# Substitutions in a minibinder against a Clostridium tetani sigma factor

The target is an RNA polymerase sigma factor from Clostridium tetani.

Target sequence: MMLNRNKNKDKSKHFNQLVSMIWPDVVKYIFSITKNETLTEDVLQNTLIIAYKNFSKLKDIDKFKSWVFTIARRESITLIKKYKREVTIKNNIIEIIPDENFSLPEQCILREELIML

Starting binder: PPSMFEPPRFLRRRAEKNFSEFKETGNREKLRTAIEAIEIAVDLLESLVPDDDPELLDRIEEEEFYKSFLQ

All structures and binding effects described here are computed predictions, not measurements.

## 1. Arg12His

How does predicted binding shift, if at all, with Arg12His?

Result: It shifts upward, and this candidate becomes the running best. Neither side chain at this helix 1 position keeps a lasting hold on the target, so contacts do not explain the gain.

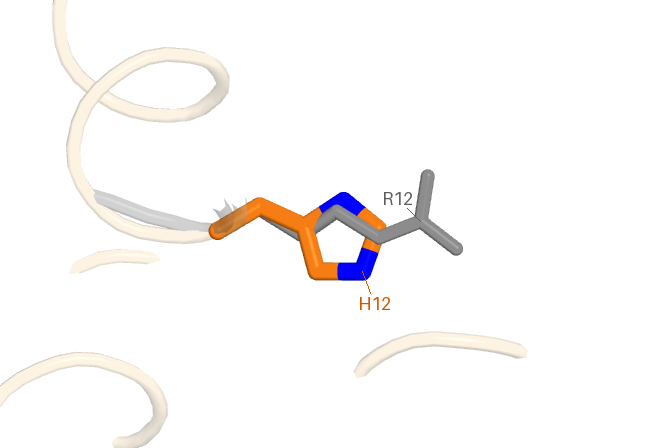
Arg12His, with the old side chain gray and the new orange; target residues, blue in close-ups, are too distant to appear. The close-ups each come from a single predicted structure, whose polar contacts are dashed; the text follows the consensus of the predictions, so the two can differ.

## 2. Glu46Val

In brief, what is Glu46Val expected to do to binding?

Result: Greatly reduce it. In helix 2, glutamate only grazes target Lys9. Valine rests against target Asn6 and Lys9, but binder Asp51 loses its salt bridge to that lysine. Removing negative charge beside this basic patch may be the cost.

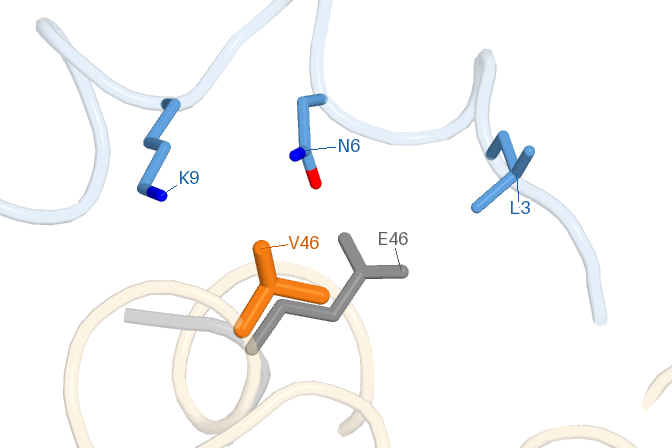
Glu46Val beside target Leu3, Asn6 and Lys9.

## 3. Phe10Arg

If Phe10Arg is the only difference from the running best, does modelled binding stay the same?

Result: No, it decreases. The helix 1 phenylalanine touches target Trp23 and Leu44, and its backbone hydrogen-bonds to target Gln45. Of these, arginine keeps only Trp23. Its new salt bridge to target Glu41 apparently cannot replace the ring's nonpolar contact.

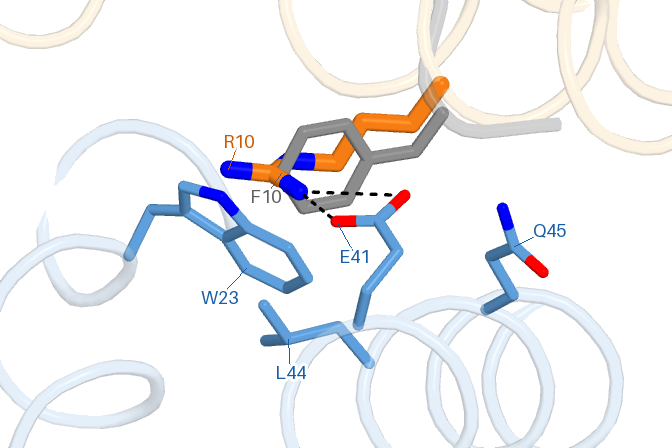
Phe10Arg with target Trp23, Glu41, Leu44 and Gln45.

## 4. Leu11Gln

If the running best acquires Leu11Gln, which way does predicted binding move?

Result: Sharply downward. Leucine in helix 1 nestles against target Leu48 and Ile49; with glutamine, the binder cannot be placed reliably. A polar amide probably suits this greasy surface poorly.

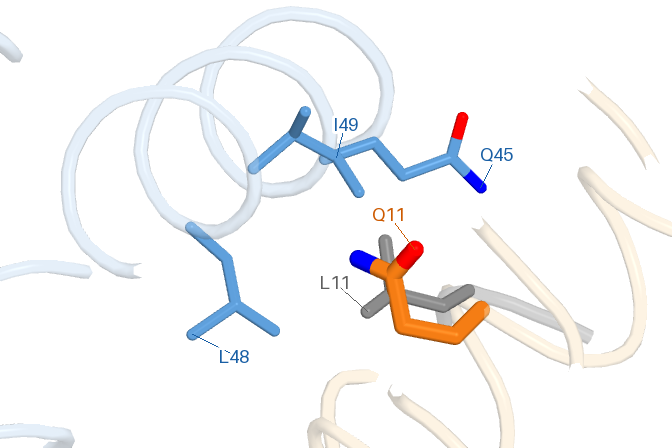
Leu11Gln with target Gln45, Leu48 and Ile49.

## 5. Ala37Asp

What consequence does Ala37Asp have for computed binding?

Result: It becomes much weaker. Alanine in helix 2 brushes target Ile49, whereas aspartate finds no stable partner. Binder Ile40 gains target Lys53, but binder Glu36 and Leu44 lose packing against target Ile49 and Asn16, respectively. An unpaired charge near a hydrophobic patch is a plausible cause.

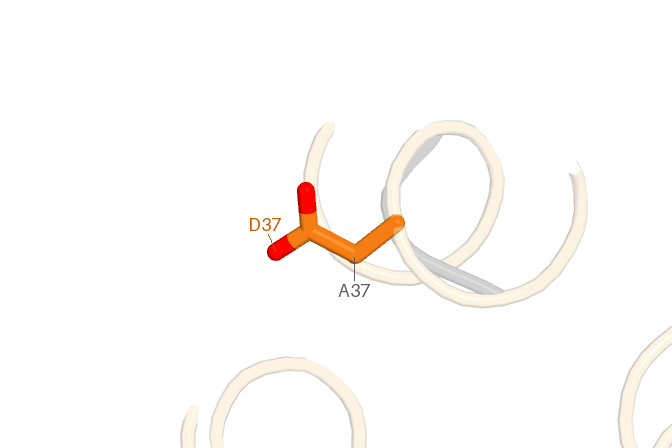
Ala37Asp, with the old binder overlaid on the new pose and no target residue near enough to draw.

## 6. Ile40Tyr

Does Ile40Tyr shift predicted binding?

Result: Yes, far downward. Isoleucine in helix 2 lies against target Ile49 and Tyr52, and tyrosine also reaches target Lys53. However, the binder moves, rearranging its Arg14 contacts and parting its Leu11 from target Ile49. The ring may be too bulky here.

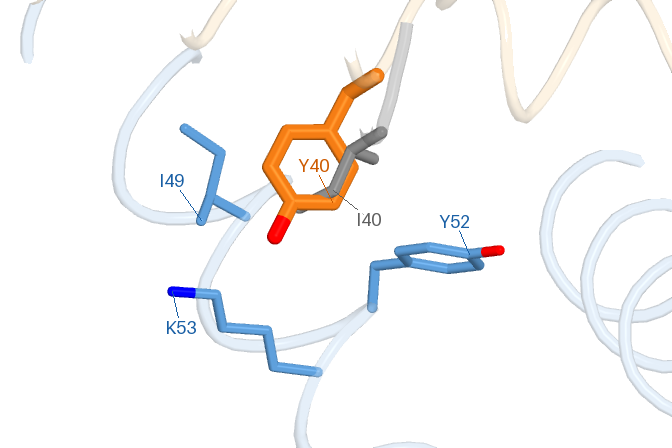
Ile40Tyr beside target Ile49, Tyr52 and Lys53.

## 7. Pro7Ser

How is the modelled effect of Pro7Ser best summarised?

Result: Reduced binding. Proline, early in helix 1, sits against target Leu48, while serine only skims target Asn16, Val19, Trp23 and Leu48. Although other binder residues gain contacts, proline's rigid, nonpolar ring seems to matter more.

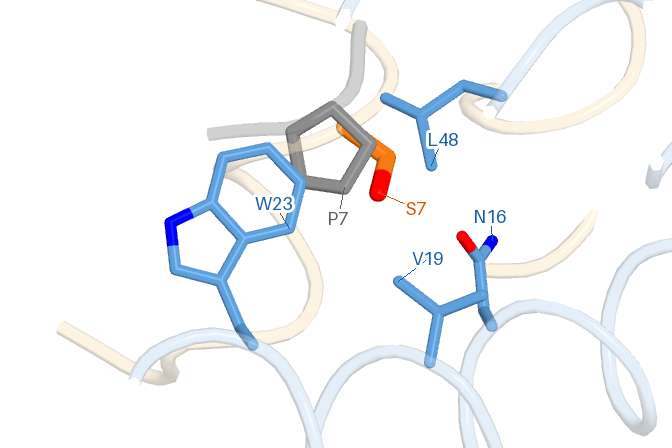
Pro7Ser with target Asn16, Val19, Trp23 and Leu48.

## 8. Glu6Ile + Leu44Ile

With Glu6Ile + Leu44Ile as the only differences, does predicted binding remain the same?

Result: No, it increases, and both substitutions join the running best. In helix 1, Ile6 settles against target Trp23, which glutamate hardly reaches. In helix 2, Ile44 still touches target Asn16 but gives up leucine's backbone hydrogen bond to it and contacts with target Ser12, Phe15 and Tyr52. Binder Pro7 trades target Leu48 for Val19. Covering the tryptophan with a nonpolar group may help, but neither substitution is tested alone.

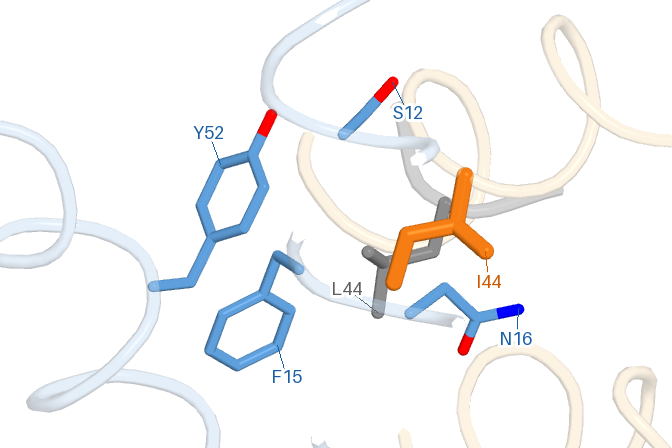
The binder's Leu44Ile with target Ser12, Phe15, Asn16 and Tyr52.

## 9. Ser47Asp

Supposing the running best takes on Ser47Asp, where is binding expected to go?

Result: Steeply downward. Serine in helix 2 touches target Lys13. Aspartate adds contact with target Lys9 and hydrogen bonds to target Ser12 and the Lys13 backbone, while binder Asp43 loses its packing against target Tyr52. These contacts do not readily explain so large a drop.

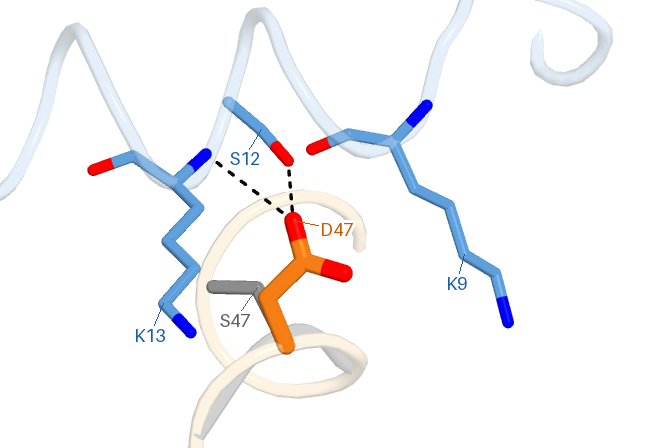
Ser47Asp with target Lys9, Ser12 and Lys13, the old binder overlaid on the new pose.

## 10. Arg13Ser

What does Arg13Ser do to predicted binding?

Result: It becomes stronger, making this candidate the running best. Serine in helix 1 gives up arginine's salt bridge to target Glu41 and makes no lasting contact. Binder Arg14 then leaves target Asn46 and Ile49 to pair with target Glu41 and Asp42, and binder Leu11 also loses Ile49. Removing one arginine may free its neighbour to use the acidic patch.

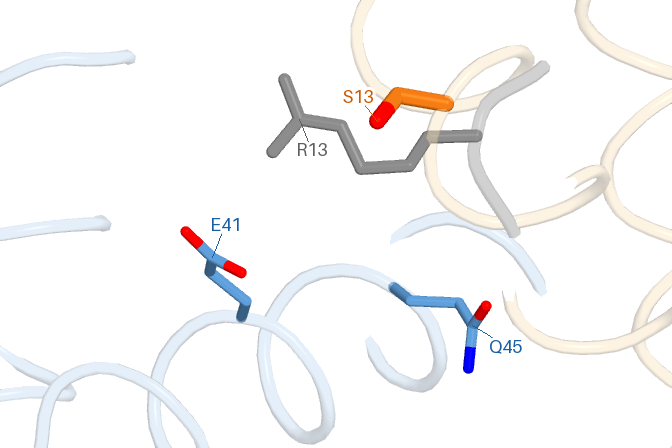
Arg13Ser near target Glu41 and Gln45.

## 11. Phe10Tyr + Leu11Thr

How, if at all, does computed binding shift with Phe10Tyr + Leu11Thr?

Result: It shifts far downward. Phenylalanine spans target Trp23, Glu41, Leu44, Gln45 and Leu48. In a shifted pose, tyrosine lies against only the leucines and hydrogen-bonds to the backbone of target Glu41. Threonine retains leucine's contact with target Leu48. Added polarity may hurt, though the substitutions' effects cannot be separated.

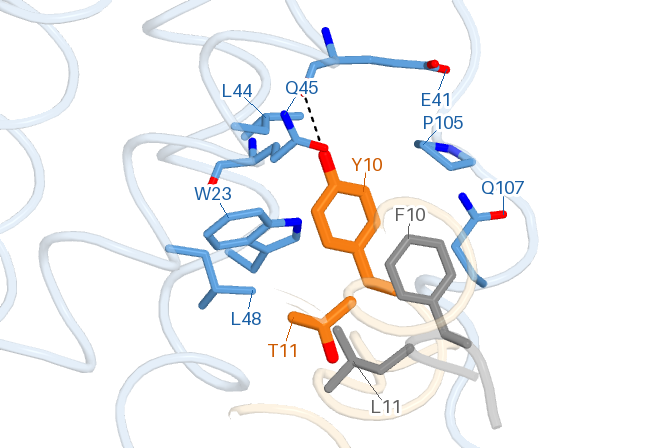
Phe10Tyr + Leu11Thr with target Trp23, Glu41, Leu44, Gln45, Leu48, Pro105 and Gln107.

## 12. Met4Tyr

In short, what is the predicted consequence of Met4Tyr?

Result: Greatly reduced binding. Tyrosine in the binder's opening loop keeps the backbone hydrogen bond to target Asn16 but loses methionine's fit against target Asn16 and Gln17. The binder shifts and its Arg14 salt bridges break. A slender, flexible side chain probably fits better.

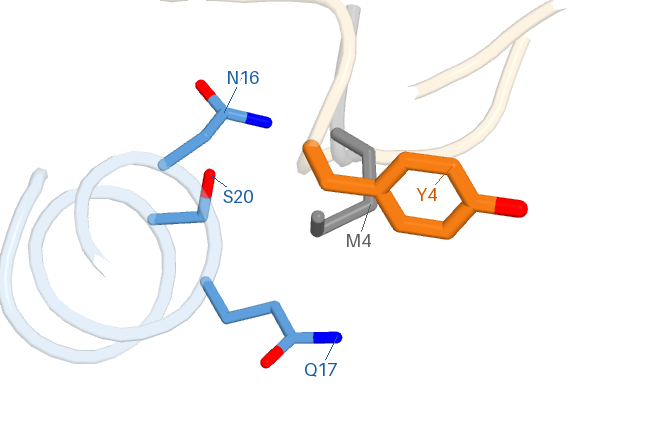
Met4Tyr beside target Asn16, Gln17 and Ser20.

## 13. Pro8Gly

If only Pro8Gly is added, does modelled binding stay the same?

Result: Yes, roughly, and the running best keeps proline. This helix 1 residue just grazes target Asn16 and glycine makes no persistent contact, so there seems little to lose.

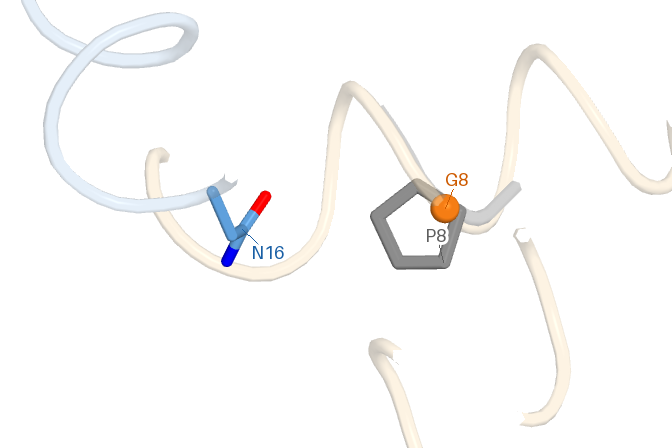
Pro8Gly near target Asn16.

## 14. Phe10Asp

Should the running best acquire Phe10Asp, which direction does predicted binding take?

Result: Downward. The ring's broad contact dwindles to a light touch on target Leu48. The pose shifts, bringing binder Phe5 onto target Trp23 and detaching binder Met4 from target Asn16 and Gln17. As with arginine, a charged group appears a poor replacement for the ring.

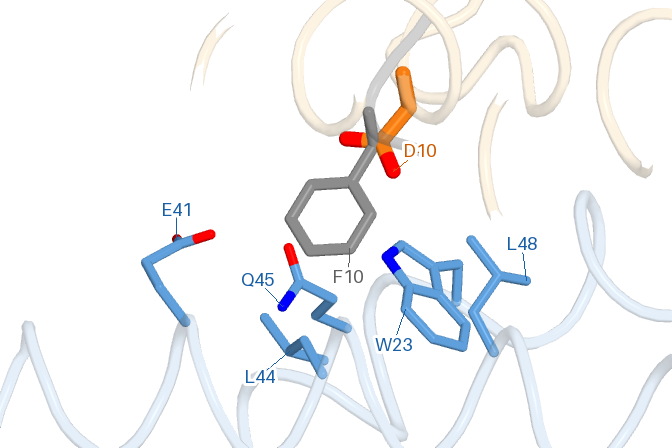
Phe10Asp with target Trp23, Glu41, Leu44, Gln45 and Leu48.

## 15. Leu11Gln

What effect does Leu11Gln have on the current running best's computed binding?

Result: It becomes much weaker. Leucine now leans only on target Leu48, yet glutamine again leaves the binder's placement uncertain, suggesting that this nonpolar contact still matters.

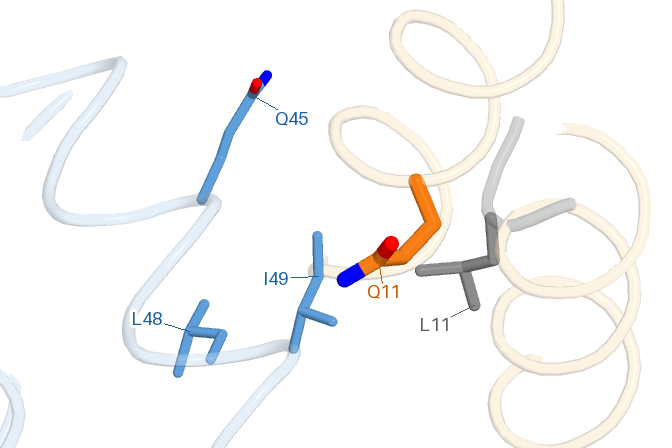
Leu11Gln beside target Gln45, Leu48 and Ile49.

## 16. Glu63Asp

Is binding predicted to shift with Glu63Asp?

Result: Yes, downward. Glutamate in helix 3 forms a salt bridge with target Arg5. Aspartate has the same charge but loses the contact, probably because it is shorter. Binder Asp43 also stops packing against target Tyr52.

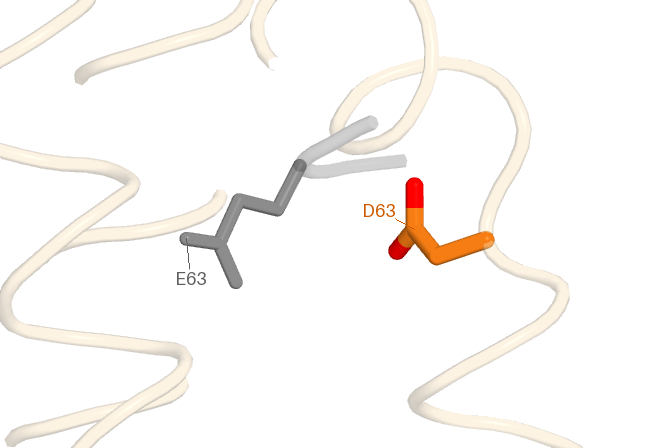
Glu63Asp, with the old binder overlaid on the new pose and no target residue near enough to draw.

## 17. Pro7Arg

What, in summary, is the expected effect of Pro7Arg?

Result: Greatly reduced binding. Proline now fits against target Asn16, Val19 and Trp23. With arginine, the binder adopts a different pose, in which this residue touches target Gln45 and makes a backbone hydrogen bond to it. Together with the serine candidate, this suggests a preference for a compact, nonpolar ring.

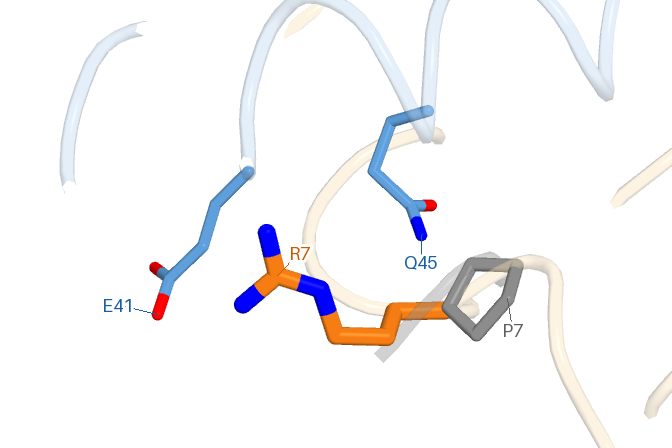
Pro7Arg with target Glu41 and Gln45, the old binder overlaid on the new pose.

## The overall best and what the target wants

The overall best carries Glu6Ile + Arg12His + Arg13Ser + Leu44Ile. It is predicted to bind far better than the starting binder, with a confidently modelled interface.

Final sequence: PPSMFIPPRFLHSRAEKNFSEFKETGNREKLRTAIEAIEIAVDILESLVPDDDPELLDRIEEEEFYKSFLQ

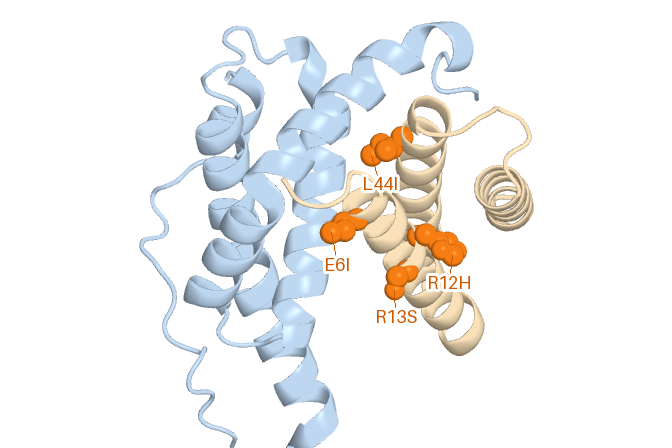
The final complex, with the target pale blue, the binder pale orange and side chains that differ from the start as orange spheres.

The predictions favor a closely fitted nonpolar centre: binder Pro7 against target Val19 and Trp23, the binder's Phe10 ring across target Trp23, Leu44 and Leu48, and binder Leu11 on target Leu48. Around it, they favor flexible Met4 against target Asn16 and Gln17, aliphatic Ile40 against target Ile49 and Tyr52, and small, uncharged Ala37. Binder Ile6 and Ile44 are supported only as a pair.

At the edges, they favor complementary charges with enough reach. Binder Arg14 pairs with target Glu41 and Asp42 when serine is its neighbour at position 13. Binder Glu46 and Glu63 meet target Arg5, and binder Asp51 meets target Lys9.

They disfavor polar or charged replacements at binder positions 7, 10 and 11, tyrosine at 4 or 40, valine at 46, and aspartate at 37, 47 or 63. An extra contact does not ensure better predicted binding, especially when it disturbs the fit elsewhere.